# A minibinder for a rhodanese domain-containing protein

The starting design was a 68-residue minibinder that laid three helices and an acidic tail against a rhodanese domain-containing protein.

Target sequence: MADQKQAQKAVKRQAAEGHGGDVTPKEAWRVLSADPAAQLVDVRSAAEWTFVGVPDLGALHKKVQFVEWQRFPGMVRIAEFVDVLIAGLKKAGTIKTAPIFFICRSGHRSASAARALTALGFSATYNIAGGFEGDLDDKRHRAGVSGWKFDGLPWVQS

Starting design: QALTTREALQQQLAVIRARLAAGTLSPRKRRRYEFFEEKIAAHLAGRIKSLDQEEYDKYAGDDFDDDD

Backbone model:
């Protein structure tokens, strides 16, 4: 339960079914910057991490949790997802009330991942709207209209 | 616990090659799998680190967000 002070610093979100809500990449960055307990989970495939790039939380002295939700190709759900993520969060000292932000390419896989953790008692799980790459623009290029990259948030490529 | 990124790519490459060999992919999926087979293999061999974004966008499409 948030008191008045916490309500003034509440996560700005759009309500969503089964998790804490959809947030912009900038709002996720704000909370990640302000709350030492907040974590970012990237649920994309290894091919995406390798070829597209990843969020970089180095300036915040945080590490991104990289845990594939689905295996490319074919996008078969990875049965170990929850076990792997829980182990990583526990190693980072994360409690079930910590804000946990999920990111994928465009928001679909990450919403599913947020719901999975909410069902296990994590009370502050959020989906990053627009994801890492965002929507296609008029020229069928990504990162030109929405997403982590479009918002200018830190990221690195291999 | 979790696979390293390299180990995950090796598994993904093996699956891609199996699906190509099975001959059951649609023409669109076949072209996508052939592209990623080539690029993942090249990356694992150290010949490339990343991809041209425009080339990647052409083959990636929306399939990474598809839950089916």
């Amino acid at each position: 339960m948030a008191d008045q002070k916490q309500a003034q610093k509440a996560v700005k979100r759009q309500a969503a079914e089964g998790h804490g809500g959809d947030v912009t990449p900038k709002e996720a960055w704000r909370v990640l910057s302000a709350d030492p307990a907040a974590q970012l989970v990237d649920v994309r495939s290894a091919a995406e991490w390798t070829f597209v790039g990843v969020p970089d939380l180095g300036a915040l002295h945080k590490k991104v949790q990289f845990v594939e939700w689905q295996r490319f190709p074919g996008m078969v759900r990875i049965a170990e997802f929850v076990d792997v993520l829980i182990a990583g969060l526990k190693k980072a000292g994360t409690i079930k009330t910590a804000p946990i932000f999920f990111i994928c390419r465009s928001g679909h896989r990450s919403a599913s991942a947020a719901r999975a953790l909410t069902a296990l008692g994590f009370s502050a799980t959020y989906n990053i709207a627009g994801g890492f790459e965002g929507d296609l623009d008029d020229k069928r290029h990504r990162a030109g209209v929405s997403g982590w990259k479009f918002d200018g948030l830190p990221w690195v490529q291999s | 616990q979790a696979l390293t990124t390299r180990e995950a790519l090796q598994q993904q490459l093996a699956v891609i090659r199996a699906r190509l060999a099975a001959g059951t992919l649609s023409p669109r999926k076949r072209r996508r799998y052939e592209f990623f087979e080539e690029k993942i293999a090249a990356h694992l061999a150290g010949r490339i680190k990343s991809l041209d974004q425009e080339e990647y966008d052409k083959y990636a499409g929306d399939d990474f967000d598809d839950d089916d």

On binder helix 1, L9 rested against target A46, A47 and T50, Q12 hydrogen-bonded to target E68, and V15 and I16 met target P73. Helix 2 brought F36 to target F72 and gathered K39, I40 and H43 around target F51. In the tail, F64 lay among target S45, E48, F72, M75 and R105.

All structures and changes in binding described here were computed, and none was checked by experiment. Each variant was made from the best design so far, called the parent.

## Q12E+L51V

The Q12E+L51V variant's predicted engagement with the target intensified greatly. Binder Q12 had hydrogen-bonded to target E68; E12 bonded to the backbone of target A46 instead and stayed against F72. A carboxylate is a good acceptor for backbone amides, which may have outweighed the like charge of E68 nearby. Binder V51 kept leucine's contact with target F51, whose backbone now bonded to binder Q53 in place of S50. Neither edit could be credited alone, and both were carried forward.

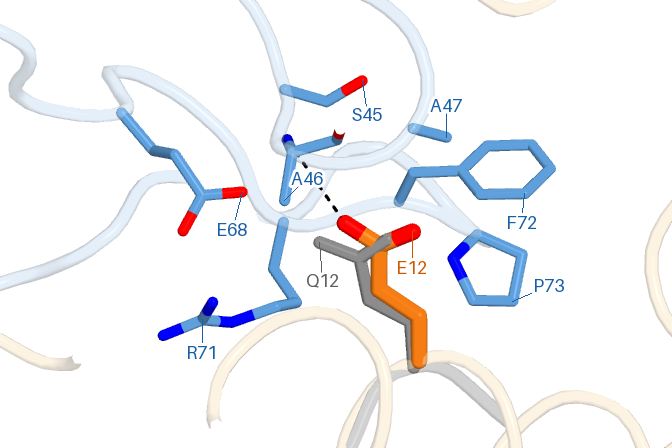
Q12E near target A46, E68 and F72, with the old side chain gray, the new one orange and target residues blue. Throughout, dashed lines are the polar contacts of just the one model drawn; the discussion ignores those that don't recur across predictions.

## L3M+V51R

With L3M+V51R, predicted binding suffered severely, and the parent was kept. Binder L3 had only grazed target R71, whereas V51 had leaned on target F51. The variant could not be placed reliably. A long, charged side chain may have suited that aromatic contact poorly, but the edits were not separated.

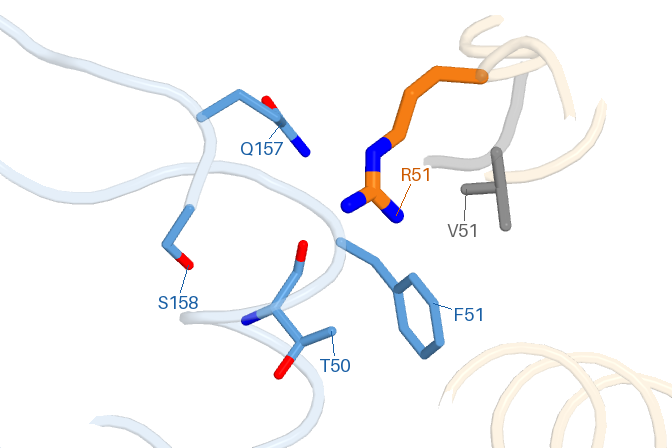
V51R, laid onto the parent's pose, near target T50, F51, Q157 and S158.

## G61E

Upon G61E, the modelled complex formed about as readily, and the edit was not retained. The backbone of binder G61 had hydrogen-bonded to target R105, while E61 only brushed target R105 and R142. That bond appeared dispensable.

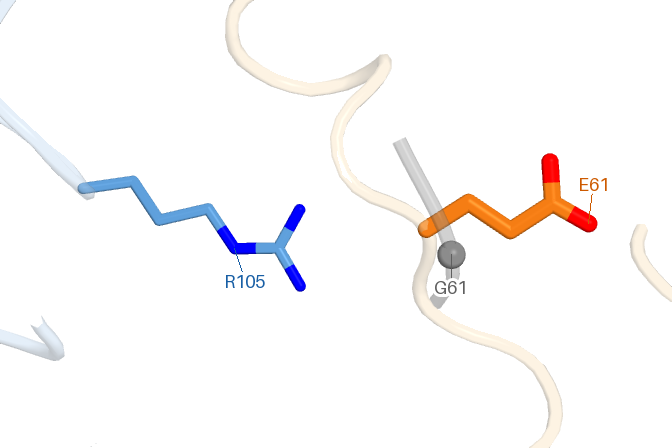
G61E beside target R105.

## A8R

The A8R variant's predicted engagement faded, so the parent stood. Binder A8 had scarcely reached the target; R8 met target A46 and formed a salt bridge with E68. In the tail, however, F64 lost its backbone bond to target R109, and D65 its salt bridges to target R105 and R142. These losses may have outweighed the gains.

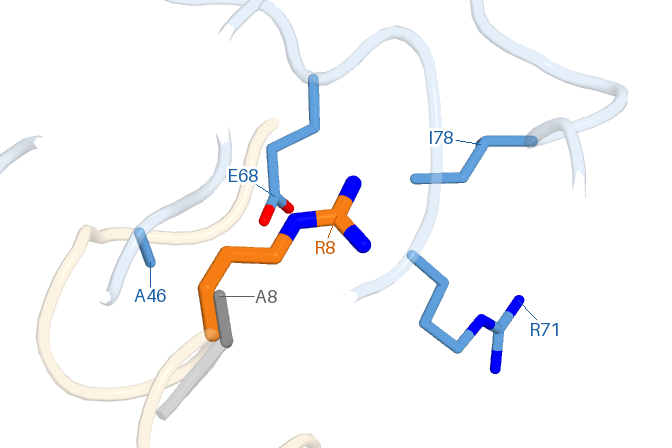
A8R near target A46, E68 and R71.

## L9T+H43S

For L9T+H43S, computed binding suffered heavily, and both edits were dropped. Binder L9 had covered target A46, A47 and T50, and H43 had covered target T50 and F51. No dependable pose emerged for the variant. Two smaller, polar side chains plausibly left too little to cover this surface.

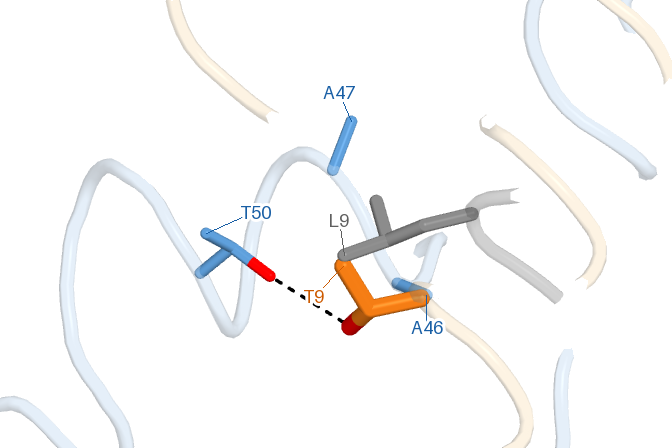
L9T near target A46, A47 and T50.

## D68G

After D68G, the complex was predicted to form about as readily, and the parent remained. Neither aspartate nor glycine at the binder's last position made a lasting contact, so there was probably little to lose.

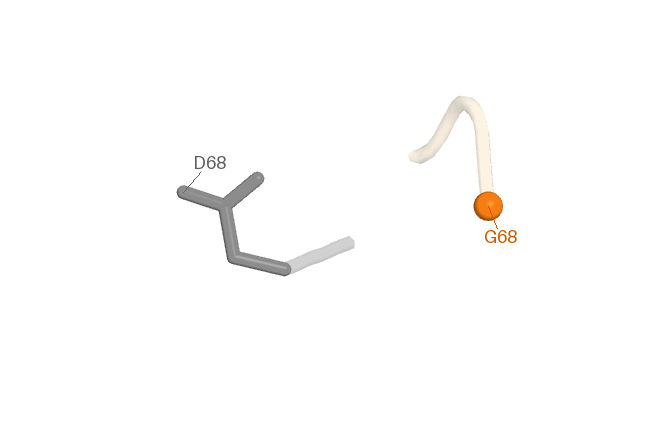
D68G, with the parent laid onto the new pose and no target residue close enough to draw.

## F64M+D65Y

The F64M+D65Y variant's modelled engagement remained about steady, and it was not adopted. Binder M64 kept only the contact with target F72. Y65 gave up aspartate's salt bridges but took over the former site of F64, meeting target S45, E48, F72 and M75 and making the backbone bond to R109. One aromatic ring apparently stood in for another.

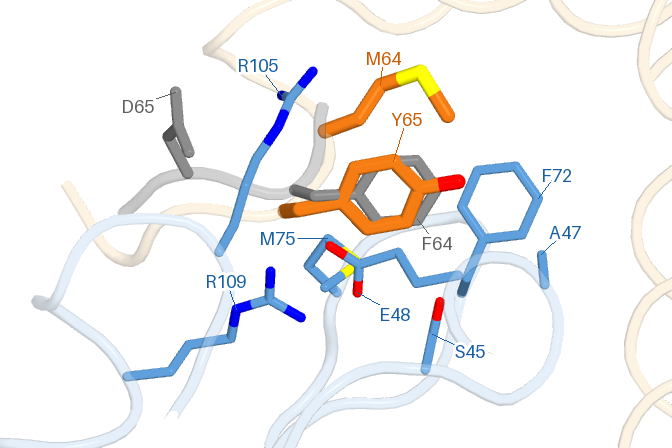
F64M+D65Y among target S45, E48, F72, M75, R105 and R109.

## A8Q+E12L

With A8Q+E12L, predicted binding fell sharply, and the parent was kept. Binder Q8 made fuller contact with target A46 than alanine had. L12 still touched target F72, but its hydrocarbon side chain could not make glutamate's bond to the A46 backbone. That loss was a plausible cause, although a cost from Q8 could not be excluded.

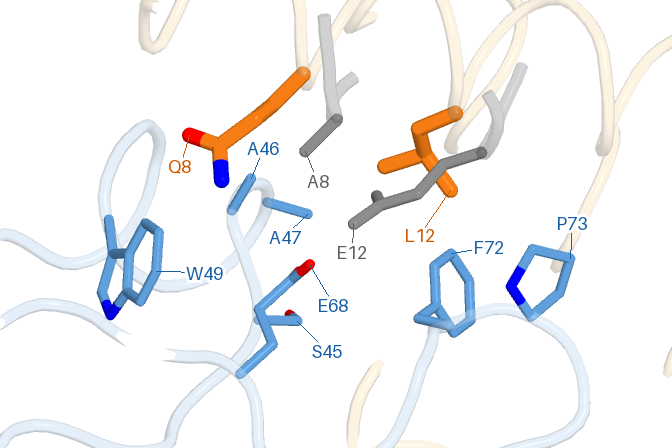
A8Q+E12L near target A46, A47, E68 and F72.

## I16L+I40M

Upon I16L+I40M, the computed complex formed about as readily, and neither edit was kept. Binder residue 16 added target F72 to its contact with P73, and residue 40 reached beyond target F51 to A47 and F72. Both remained hydrophobic, and their wider contacts brought no evident advantage.

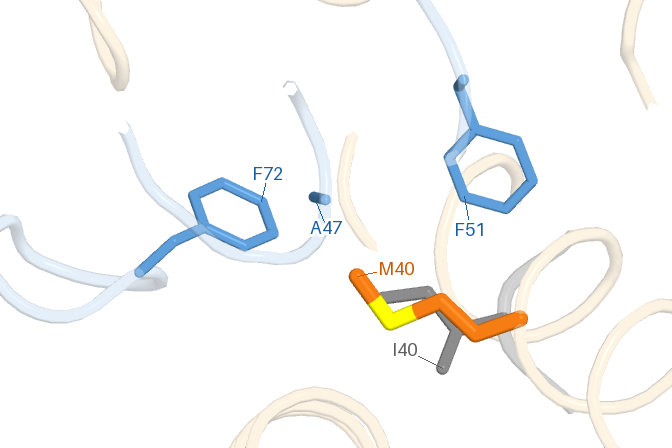
I40M near target A47, F51 and F72.

## D68V

The D68V variant's predicted engagement held roughly steady, leaving the parent in place. Binder V68 settled against target M75, whereas aspartate had had no regular partner. A contact at a presumably mobile chain end may have been worth little.

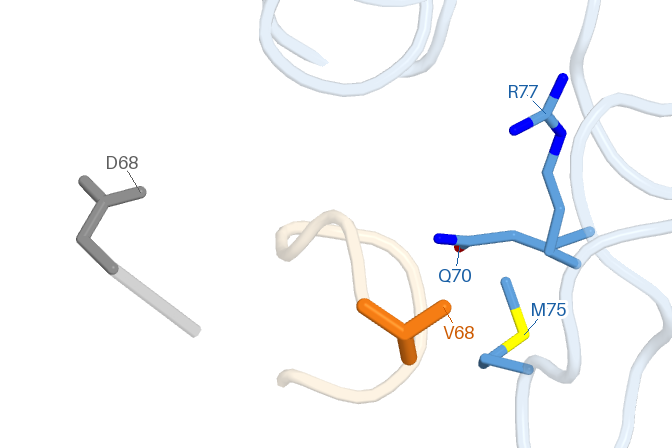
D68V near target Q70, M75 and R77, with the parent laid onto the new pose.

## L9F+G61I

For L9F+G61I, modelled binding suffered, and the pair was discarded. Binder F9 kept leucine's partners and added target F51. I61 kept the backbone bond to target R105, added one to R142, and touched L136 and R140. Yet binder E12 lost its bond to the target A46 backbone. The larger ring may have displaced helix 1, though neither edit was tested alone.

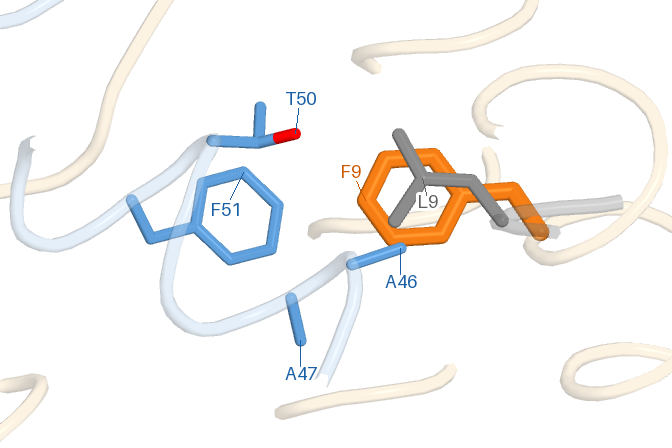
L9F near target A46, A47, T50 and F51.

## V15L

Upon V15L, the complex was predicted to form more readily. Binder V15 had touched target P73 alone, while the longer leucine spanned R71 and P73, probably covering this loop more fully. Binder R19 also reached P73, and A2 met target V84. This variant became the parent.

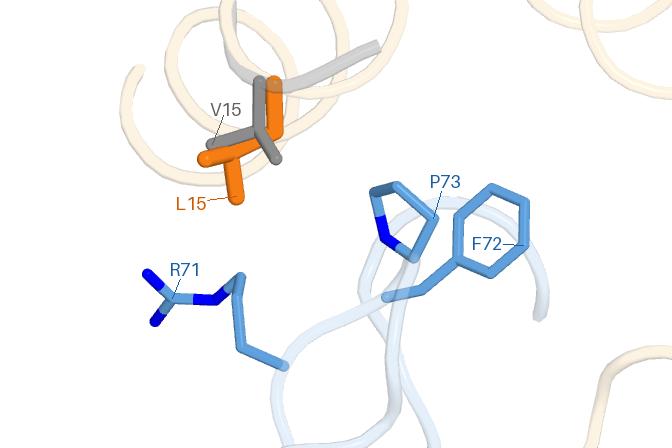
V15L beside target R71, F72 and P73.

## Y33S

The Y33S variant's computed engagement stayed about level, and the parent stood. Binder Y33 had rested on target P73, and serine made no persistent contact. The ring may have been expendable because helix 1 also covered that proline.

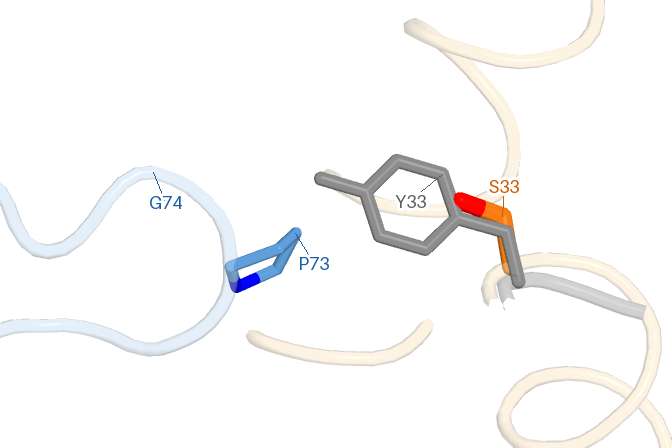
Y33S near target P73 and G74.

## L9A+Q53Y

With L9A+Q53Y, predicted binding suffered greatly, and both edits were rejected. Binder A9 only skimmed target A46 and T50, where leucine had fitted closely, and binder H43 lost target F51. Y53 replaced glutamine's glancing contacts with packing and a hydrogen bond to target E133. Lost hydrophobic cover was a likely cause, but the tyrosine could have contributed.

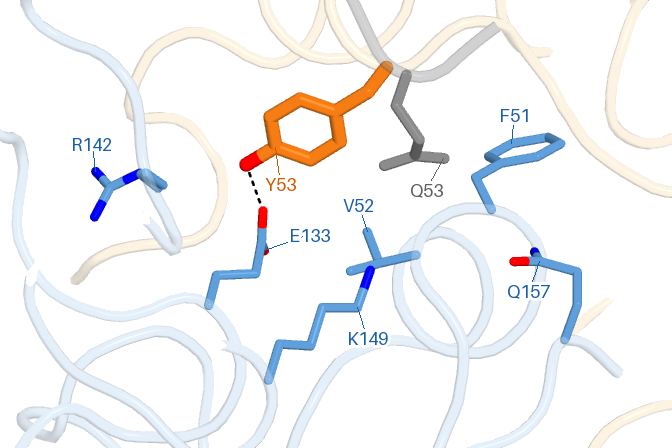
Q53Y near target F51, V52, E133 and K149.

## D63L

Upon D63L, the modelled complex formed more readily, and the edit was carried forward. Both side chains at binder position 63 lay against target F72, and binder F64 now also reached target A47. Leucine probably suited the aromatic ring better, since a carboxylate is costly to withdraw from water.

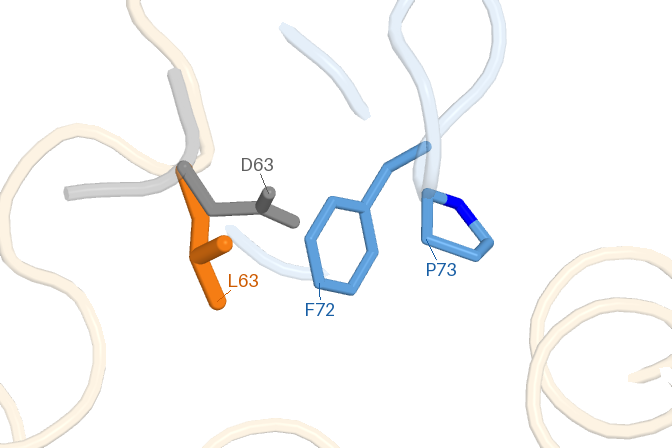
D63L beside target F72 and P73.

## L15G

The L15G variant's predicted engagement remained about steady, and leucine was retained. Binder G15 lost target R71 and hardly reached P73, while I16 gained target F72 and D65 formed a salt bridge with target R142. These shifts may have compensated, but side-chain size alone could not explain why leucine surpassed valine while glycine matched leucine.

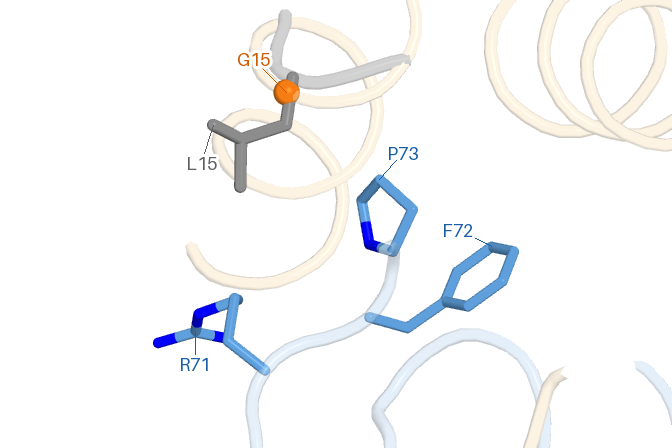
L15G beside target R71, F72 and P73.

## Q12E+V15L+L51V+D63L

The best design carried Q12E+V15L+L51V+D63L and was predicted to bind far better than the start. In its confidently modelled interface, binder E12 hydrogen-bonded to the backbones of both target A46 and A47.

Final design: QALTTREALQQELALIRARLAAGTLSPRKRRRYEFFEEKIAAHLAGRIKSVDQEEYDKYAGDLFDDDD

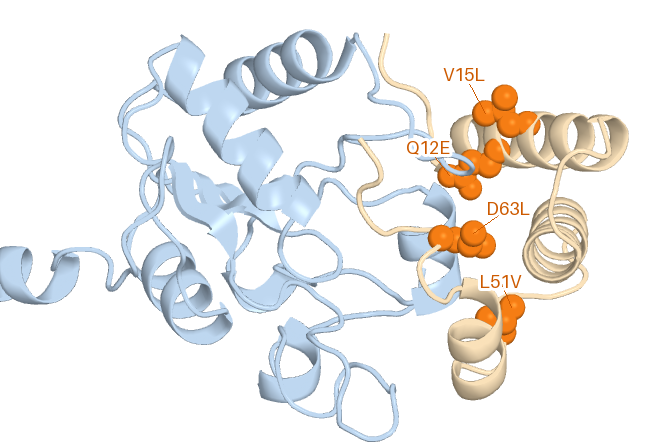
The whole final complex, with the target pale blue, the binder pale orange and side chains that differ from the start as orange spheres.

## What the target wants from a binder

The predictions favored leucine at binder position 9, against target A46, A47 and T50, beside a glutamate at 12 that bonded to the target backbone. Every variant replacing L9 or E12 fared worse, although each carried a second edit. Around target F51, the favored design used binder K39, I40, H43, V51 and Y56; variants with serine at 43 or arginine at 51 fared far worse, again in paired edits.

The clearest single-edit gains came from leucines at binder positions 15 and 63, against the target loop from R71 to P73, though glycine was also tolerated at 15. The site lined by target S45, E48, F72 and M75 accepted an aromatic ring from binder position 64 or 65. Binder positions 33 and 68 tolerated the edits tried.

The predictions argued against shrinking or enlarging binder L9, making position 12 hydrophobic, or leaving aspartate at 63. They also gave little reason to add contacts for their own sake, since a new salt bridge or broader packing did not help when established bonds were lost elsewhere.